# Maturing a Nanobody Against a Nostoc Repeat Protein, Mutant by Mutant

The surface covered by this binder lies on the helices of a tetratricopeptide repeat protein from Nostoc, and the sequence below may be only one domain of it. Such repeats are pairs of helices that stack side by side and commonly serve as platforms for other proteins. The binder is a nanobody, a single antibody domain that meets its target mainly through three loops, CDR1, CDR2 and CDR3. The structures were modeled and the effects on binding computed from them; no experiment has tested either.

Target sequence: MAIRLTDTPKVPTLTAEDFFNQGLDKQKKGDLQGAITAYTEAIRLNPNFAPAYYNRGVVRTELGDKKGAITDLQQAADIFKQQGKIEDYQKALEIINQLQK

Starting nanobody sequence: QVQLQESGGGLVQAGGSLRLSCAVSGIKFWLAIMYWYRQAPGKQRELVAIITSDGNTKYADSAKGRFTISRDNTKNTVYLQMDNLKPEDTAVYYCNADYAFLDYWGQGTQVTVSS

Co-folded model of the target and the binder:
Amino acid sequence: MAIRLTDTPKVPTLTAEDFFNQGLDKQKKGDLQGAITAYTEAIRLNPNFAPAYYNRGVVRTELGDKKGAITDLQQAADIFKQQGKIEDYQKALEIINQLQK
Amino acid sequence: QVQLQESGGGLVQAGGSLRLSCAVSGIKFWLAIMYWYRQAPGKQRELVAIITSDGNTKYADSAKGRFTISRDNTKNTVYLQMDNLKPEDTAVYYCNADYAFLDYWGQGTQVTVSS
């Protein structure tokens, strides 16, 4: 008895969350450019994946890219608000406010 | 490398006070949301207090009115002032940093409140 590809569940592919988790691992290890690359891929796969914008914004803050950080954090905040994730929305706004001071 | 180092624990009589400190290095401290947790023998770890990057605070019911969380971003340090201590406050106290969906923990400091 053979299992045909058409009779099995869809073959797993890497998701936005998978690349986000790769970004978290790289960020934790201090590979900040690698983290940006991974978060960027998460965003490409799912442009509404707010955590990836949020974390890319934080890494950009660490790297001194204030303008890029604010852009990313604003996008994260907008998506969190749309999703009703008010606590995460407020976290993003707090960082934006500190960066603009 | 990220380090969270608690200090200030010890033995104190009921009704007394202690101030815990947690020094943080290896991240941009002002971006972190800081937490204090505690774990008594045989119990699950429980939240005590939260302080956000912008300085807003929240407390567990068991801590309200007795404990005060604060932070000093110039010293990269979070504090827990514990007043009117009770024997049920005996626990290992841990600081925790939430940093961009990353989670960092200190090793803990023992607080023992004798009756």

Residues are numbered sequentially along each chain, not by an antibody scheme. The covered surface was mixed in character. One part was greasy and aromatic, with the target's F20, L24, P51, Y54, V58 and F80. Another was charged and polar, with its K91, E94, N97 and Q98, while T61, E62 and I95 lay among the remaining contacts.

In the starting model, CDR3 covered the greasy part. The binder's F101 sat against the target's F20, P51, Y54 and F80, L102 met L24 and Q27, and A100 touched V58 while its backbone hydrogen-bonded to N55. Y99 met V58 and E62, with a hydrogen bond to E62, and Y104 lay against the target's K28. D98 formed a salt bridge with K91. From CDR1, the binder's W30 and L31 covered T61 and I95, with W30 also reaching Q98 and L99; the binder's own K28 touched E62, and I33 touched K91. In CDR2, T52, S53 and D54 all gathered near E94.

Each mutant below was made from the best design so far, called the parent, and compared with it.

Mutant 1. Two edits were made together, W30S in CDR1 and F101Y in CDR3. The pair ranked higher than the starting design and became the parent. W30 had covered the target's T61, I95, Q98 and L99; S30 instead hydrogen-bonded to Q98 through both its backbone and its side chain. Y101 kept F20, P51 and Y54 but no longer touched F80. A small polar residue probably suited the polar Q98, but the edits arrived together, so neither can be given the credit.

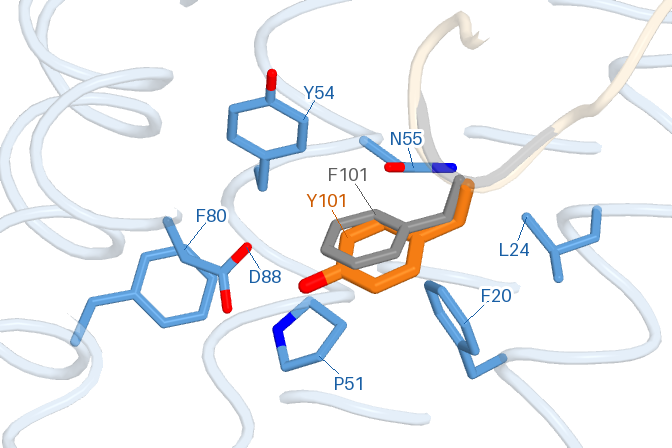
Close-up of F101Y, with the old side chain in gray, the new one in orange and the target's F20, L24, P51, Y54, N55, F80 and D88 in blue. Only one of the repeated predictions is pictured each time, with dashes for its possible hydrogen bonds; the text goes by what most predictions agree on, which may be fewer bonds.

Mutant 2. The edit was L31R, in CDR1. It ranked far lower, and the parent stayed. L31 had rested on the target's T61 and I95, one small residue and one greasy one. With arginine there, the model did not settle on a placement that could be trusted, so no new contacts can be read. A likely reason is that a long, charged side chain was a poor substitute for a greasy one beside I95.

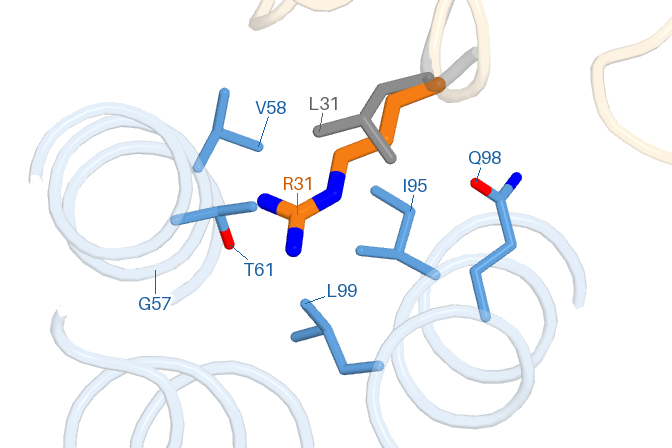
Close-up of L31R, laid onto the earlier design's pose, with the target's G57, V58, T61, I95, Q98 and L99.

Mutant 3. Next came Y99Q, in CDR3, and it fell far behind in the prediction, leaving the parent in place. Y99 had touched the target's V58 and E62 and hydrogen-bonded to E62. Q99 kept only V58. Farther away, S30 lost its hydrogen bonds to Q98 and I33 its contact with K91, while the backbone of D54 gained a hydrogen bond to E94. The loss of E62 probably mattered, since glutamine is smaller than tyrosine and has no aromatic ring.

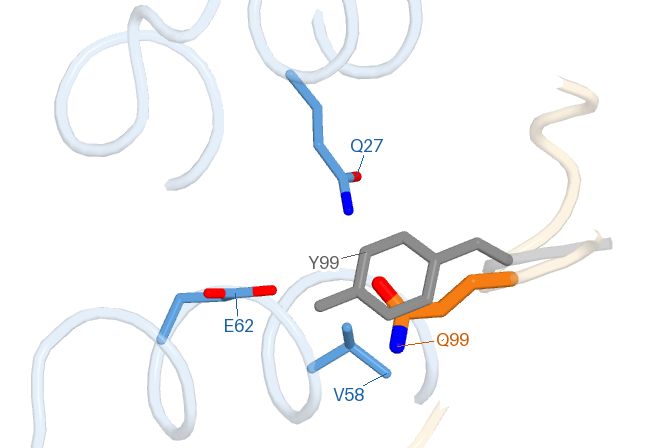
Close-up of Y99Q, with the target's Q27, V58 and E62.

Mutant 4. A100G, one position along in CDR3, was predicted to be far worse than the parent, which was kept. In that parent A100 touched the target's Y54 and V58, and its backbone hydrogen-bonded to N55. G100 kept the backbone bond but lost both side-chain contacts. Y101 gained a contact with N55, and the side chain of S30 lost its hydrogen bond to Q98. Glycine has no side chain, so the missing methyl group may account for part of the drop.

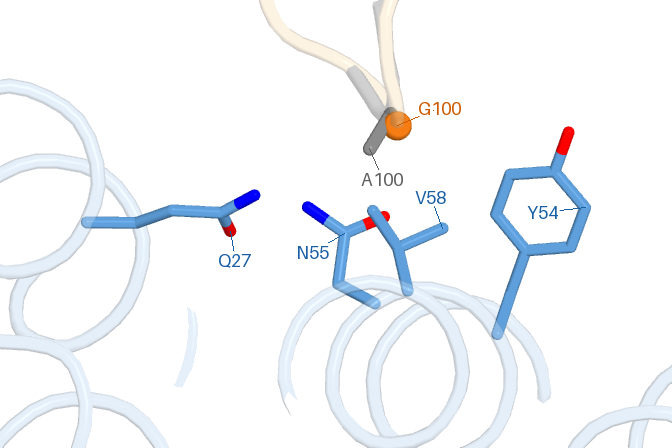
Close-up of A100G in the parent carrying S30 and Y101, with the target's Q27, Y54, N55 and V58.

Mutant 5. With Y101R, also in CDR3, the predicted ranking dropped by a large margin, and the parent was unchanged. Y101 had lain against the target's F20, P51 and Y54, a largely aromatic and greasy patch. The model gave no dependable position for R101, so its contacts are unknown. The inference is one of polarity: a charged side chain would be expected to fit poorly where an aromatic ring had been.

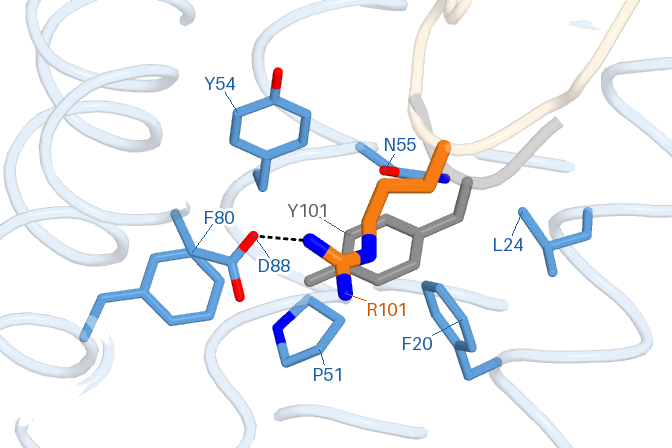
Close-up of Y101R, with the target's F20, L24, P51, Y54, N55, F80 and D88.

Mutant 6. The edit was D98E, in CDR3. It came out ahead in the prediction, and E98 was carried into the new parent. D98 had made a salt bridge with the target's K91, and E98 made the same one. Nearby, A100 and Y101 both gained contact with N55, and the backbone hydrogen bond to N55 passed from A100 to Y101. Glutamate keeps the negative charge on a slightly longer side chain, which may have suited K91, though the contacts alone do not explain the gain.

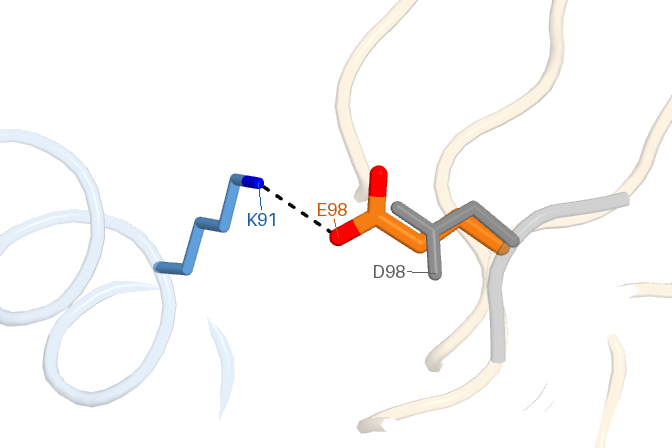
Close-up of D98E, with the target's K91.

Mutant 7. A100G was tried again, now beside E98. It ranked lower than the parent, though not by the large margin seen before, and was dropped. A100 now touched the target's Y54, N55 and V58, and in G100 all three contacts shrank to almost nothing. S30 again lost its side-chain hydrogen bond to Q98. As before, the absent side chain is the likeliest reason.

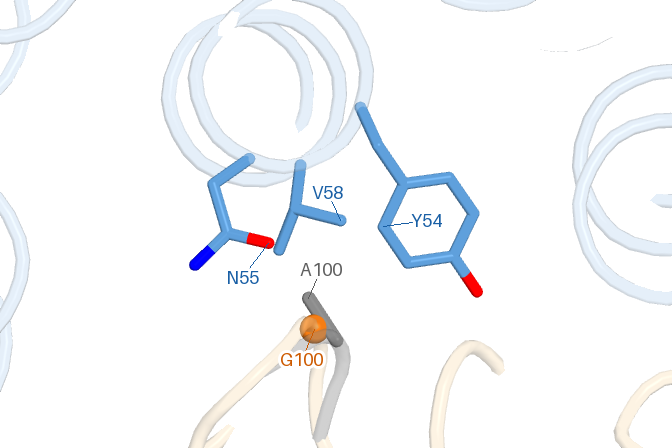
Close-up of A100G in the parent carrying E98, with the target's Y54, N55 and V58.

Mutant 8. Two CDR3 edits were combined, Y99I and Y104F. Together they came out behind the parent, which was retained. I99 still touched the target's V58 but lost both the contact and the hydrogen bond to E62. F104 stayed against the target's K28, as Y104 had. A100 also lost V58, and Y101 lost its side-chain contact with N55. Isoleucine cannot hydrogen-bond through its side chain, which fits the loss at E62, but the pair was tested as a unit and the share of each edit is unknown.

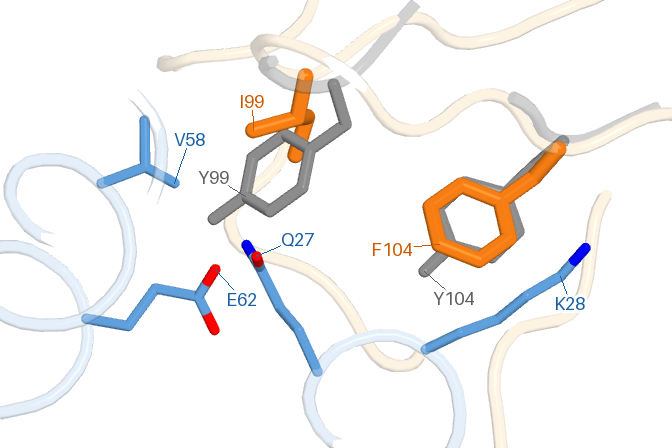
Close-up of Y99I and Y104F, with the target's Q27, K28, V58 and E62.

Mutant 9. Y104D, near the end of CDR3, was ranked far below the parent and not carried forward. Y104 had lain against the target's K28, and D104 hardly met it at all. Aspartate's negative charge might have been expected to attract a lysine, but no salt bridge appeared in the model. The side chain is much smaller than tyrosine's, and the lost contact is a plausible part of the reason.

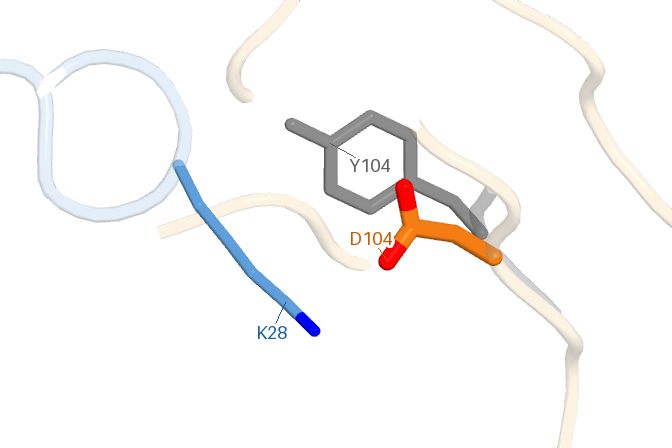
Close-up of Y104D, with the target's K28.

Mutant 10. The edit A100V put a larger greasy side chain in the middle of CDR3. Its predicted rank was far lower, so A100 remained in the parent. A100 had fitted against the target's Y54, N55 and V58. For V100 the modeled placement was too uncertain to read any contacts. Valine is only modestly bigger than alanine, so the result suggests there was little room to spare here.

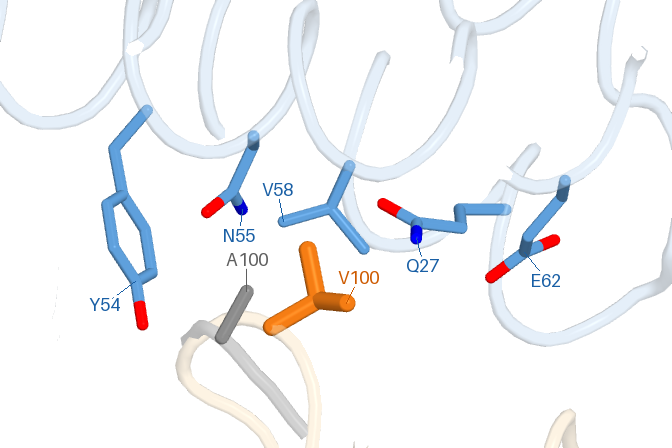
Close-up of A100V, with the target's Q27, Y54, N55, V58 and E62.

Mutant 11. A100T changed the same residue to one about the size of valine but with a hydroxyl group. It, too, came out far behind in the prediction, and the parent stood. Again the model offered no reliable placement in exchange for the contacts with the target's Y54, N55 and V58. A polar group did not rescue the larger side chain, which is consistent with size being the difficulty.

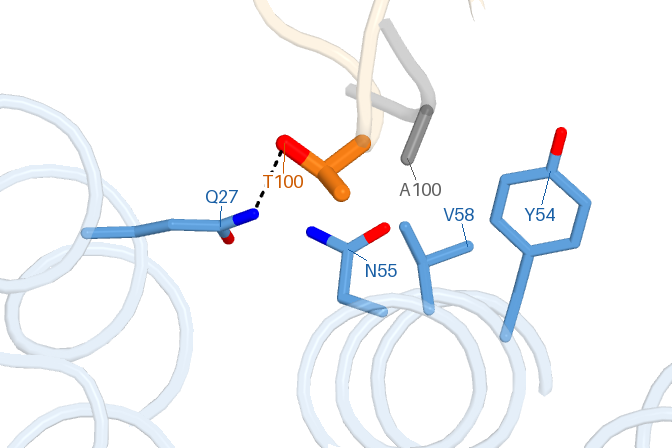
Close-up of A100T, with the target's Q27, Y54, N55 and V58.

Mutant 12. In CDR2, the edit was S53V. This mutant ranked higher than its parent and replaced it. S53 had hydrogen-bonded to the target's E94. V53 made a hydrogen bond to E94 through its backbone, and its side chain touched E94, I95 and Q98. S30 exchanged its hydrogen bonds to Q98 for simple contact, L31 also reached Q98, and the backbone of D54 gained a hydrogen bond to E94. The likely benefit was greasy contact with I95, which serine had not made.

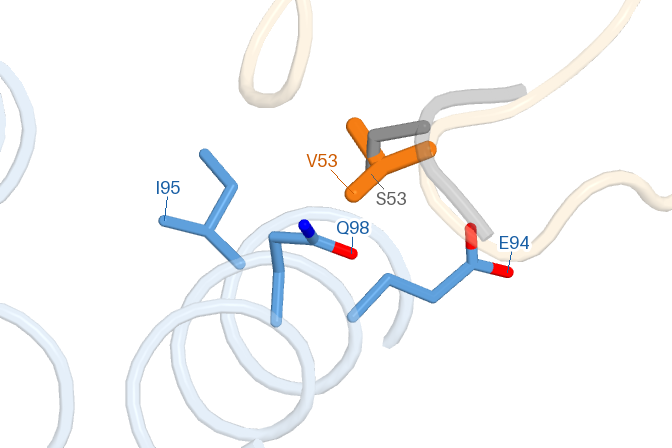
Close-up of S53V, with the target's E94, I95 and Q98.

Mutant 13. A100I placed a still bulkier greasy side chain at position 100. The prediction put it far behind the parent, which did not change. A100 had touched the target's Y54, N55 and V58, but I100 could not be placed with confidence, so what replaced those contacts is unknown. Crowding is again the simplest inference.

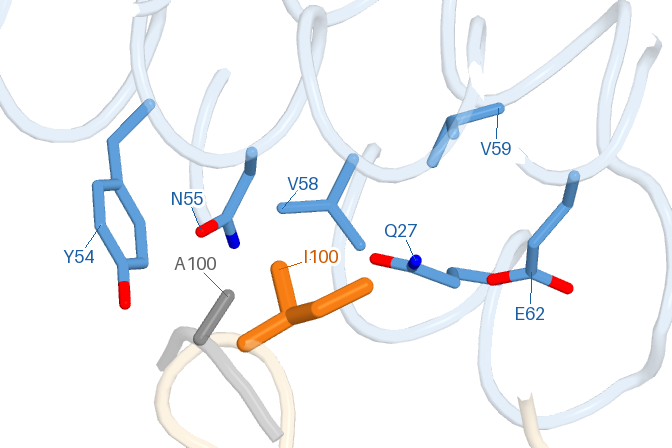
Close-up of A100I, with the target's Q27, Y54, N55, V58, V59 and E62.

Mutant 14. The edit was Y99H, in CDR3, and the mutant ranked lower; Y99 was kept. Histidine retained the contact with the target's V58 but lost both the contact and the hydrogen bond to E62. It is aromatic and polar, yet smaller than tyrosine, so the shortfall may have been one of size.

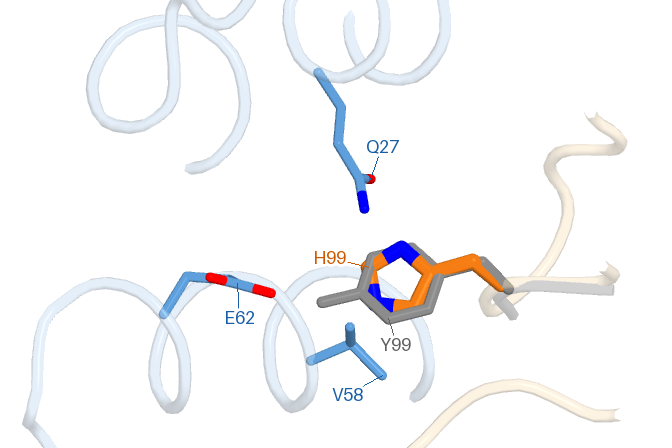
Close-up of Y99H, with the target's Q27, V58 and E62.

Mutant 15. Y101I replaced an aromatic CDR3 side chain with a greasy, branched one. It came out behind in the prediction, and the parent was kept. I101 still touched the target's F20, P51, Y54 and N55, the same four residues as Y101, but the backbone hydrogen bond to N55 was gone. That loss, or the loss of the aromatic ring, may explain the lower rank; the contacts do not separate the two.

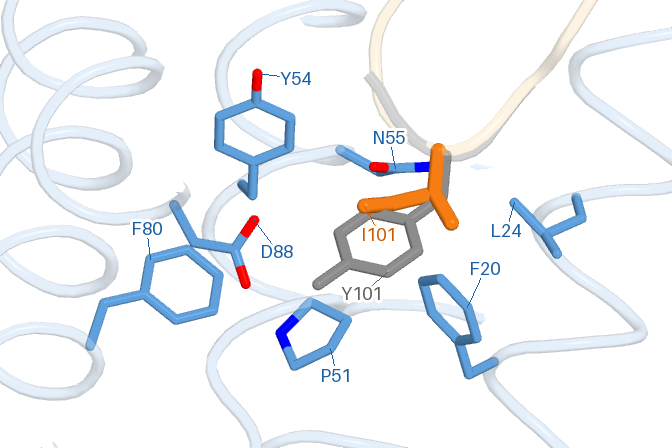
Close-up of Y101I, with the target's F20, L24, P51, Y54, N55, F80 and D88.

Mutant 16. L31V, in CDR1, ranked level with the parent and was not adopted. L31 had touched the target's T61, I95 and Q98; V31 kept the first two and gave up Q98. Valine is smaller than leucine but just as uncharged and greasy, which probably explains why so little changed.

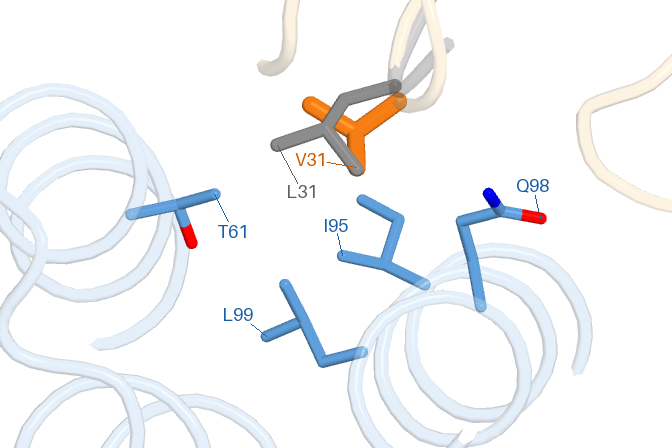
Close-up of L31V, with the target's T61, I95, Q98 and L99.

Mutant 17. The edit K28R, at the binder's own position 28 in CDR1, made no clear difference to the predicted ranking, and the parent kept its lysine. K28 had touched the target's T61. R28 touched T61 and E62, and its side chain hydrogen-bonded to the backbone of T61. Both residues carry a positive charge, which may be why they ranked alike; the added contacts brought no visible gain.

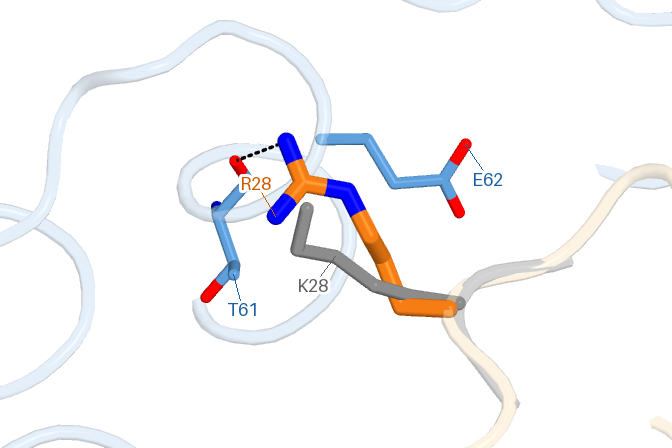
Close-up of K28R, with the target's T61 and E62.

Mutant 18. Y99G removed the side chain at position 99 altogether. It ranked far lower, and the parent held. Y99 had touched the target's V58 and E62 and hydrogen-bonded to E62. The model of G99 was too uncertain to yield contacts, but glycine has no side chain with which to make any of these.

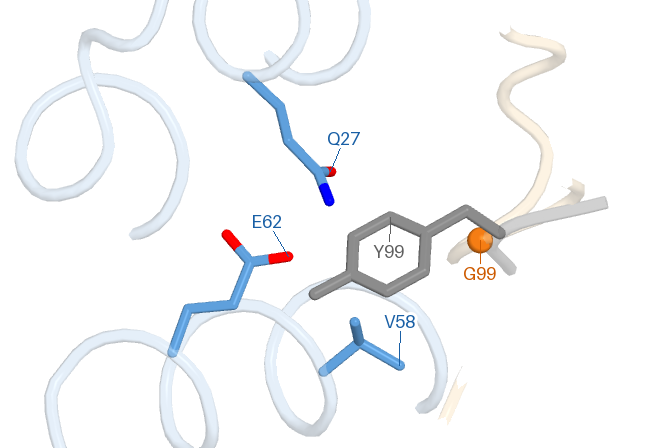
Close-up of Y99G, with the target's Q27, V58 and E62.

Mutant 19. The edit was S30H, in CDR1. It finished about even with the parent, which was left as it was. S30 had touched the target's Q98, and H30 scarcely did. L31 also lost its contact with Q98, while the backbone of V53 and the side chain of D54 each gained a hydrogen bond to it. These losses and gains may have offset one another.

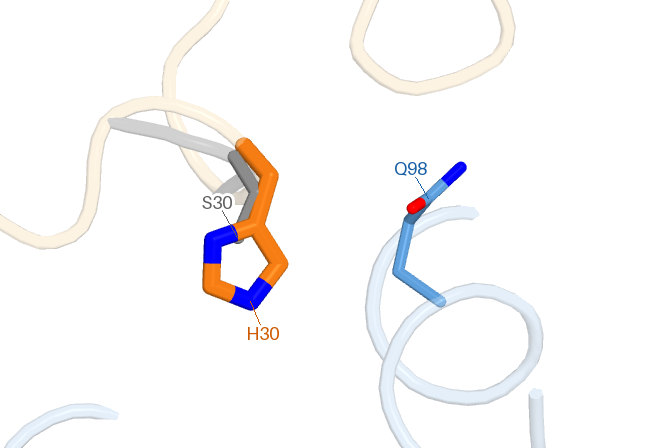
Close-up of S30H, with the target's Q98.

The best design was therefore the parent that carried W30S, F101Y, D98E and S53V. It was predicted to rank far above the starting nanobody, and its interface was modeled with confidence.

Final nanobody sequence: QVQLQESGGGLVQAGGSLRLSCAVSGIKFSLAIMYWYRQAPGKQRELVAIITVDGNTKYADSAKGRFTISRDNTKNTVYLQMDNLKPEDTAVYYCNAEYAYLDYWGQGTQVTVSS

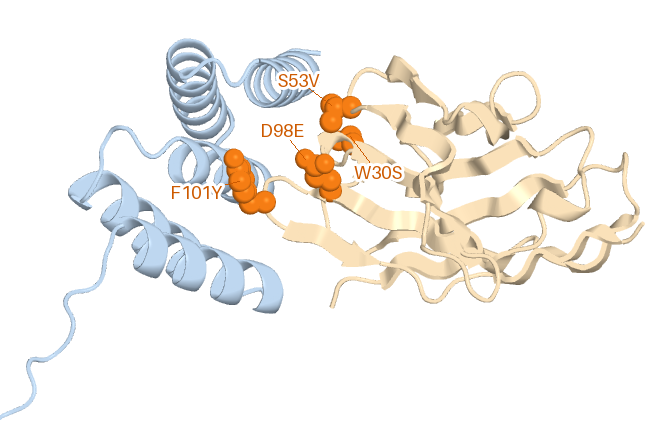
The whole final complex, with the target in pale blue, the binder in pale orange and the side chains that differ from the start as orange spheres.

What did this target want from a binder, as far as the predictions can say? Most of the evidence concerned CDR3. At position 99 they favored tyrosine, which met the target's V58 and E62 together. Glutamine and histidine kept only V58 and ranked lower, as did isoleucine in its paired test, and glycine fell far behind. Position 100 called for alanine: glycine ranked lower in both parents, and valine, threonine and isoleucine all ranked far lower. The advice there is to keep the side chain small, but not to remove it.

At position 101, beside the target's F20, P51 and Y54, an aromatic residue was favored. Isoleucine was worse and arginine much worse. Tyrosine entered together with W30S, so its advantage over phenylalanine was never isolated. Position 98 needed a negative charge facing K91, with glutamate preferred to aspartate. Position 104 favored tyrosine against the target's K28 and strongly disfavored aspartate; phenylalanine was tried only alongside Y99I, so its own effect is unknown.

Around the target's T61, I95 and Q98, the predictions favored greasy side chains of moderate size. Valine beat serine at position 53, and leucine and valine were equivalent at position 31, where arginine should be avoided. Position 30 tolerated serine or histidine equally, while the case against tryptophan rests on a paired edit. At the binder's position 28, lysine and arginine did equally well. I33, T52, D54 and L102 also touched the target but were never varied, so their importance remains open.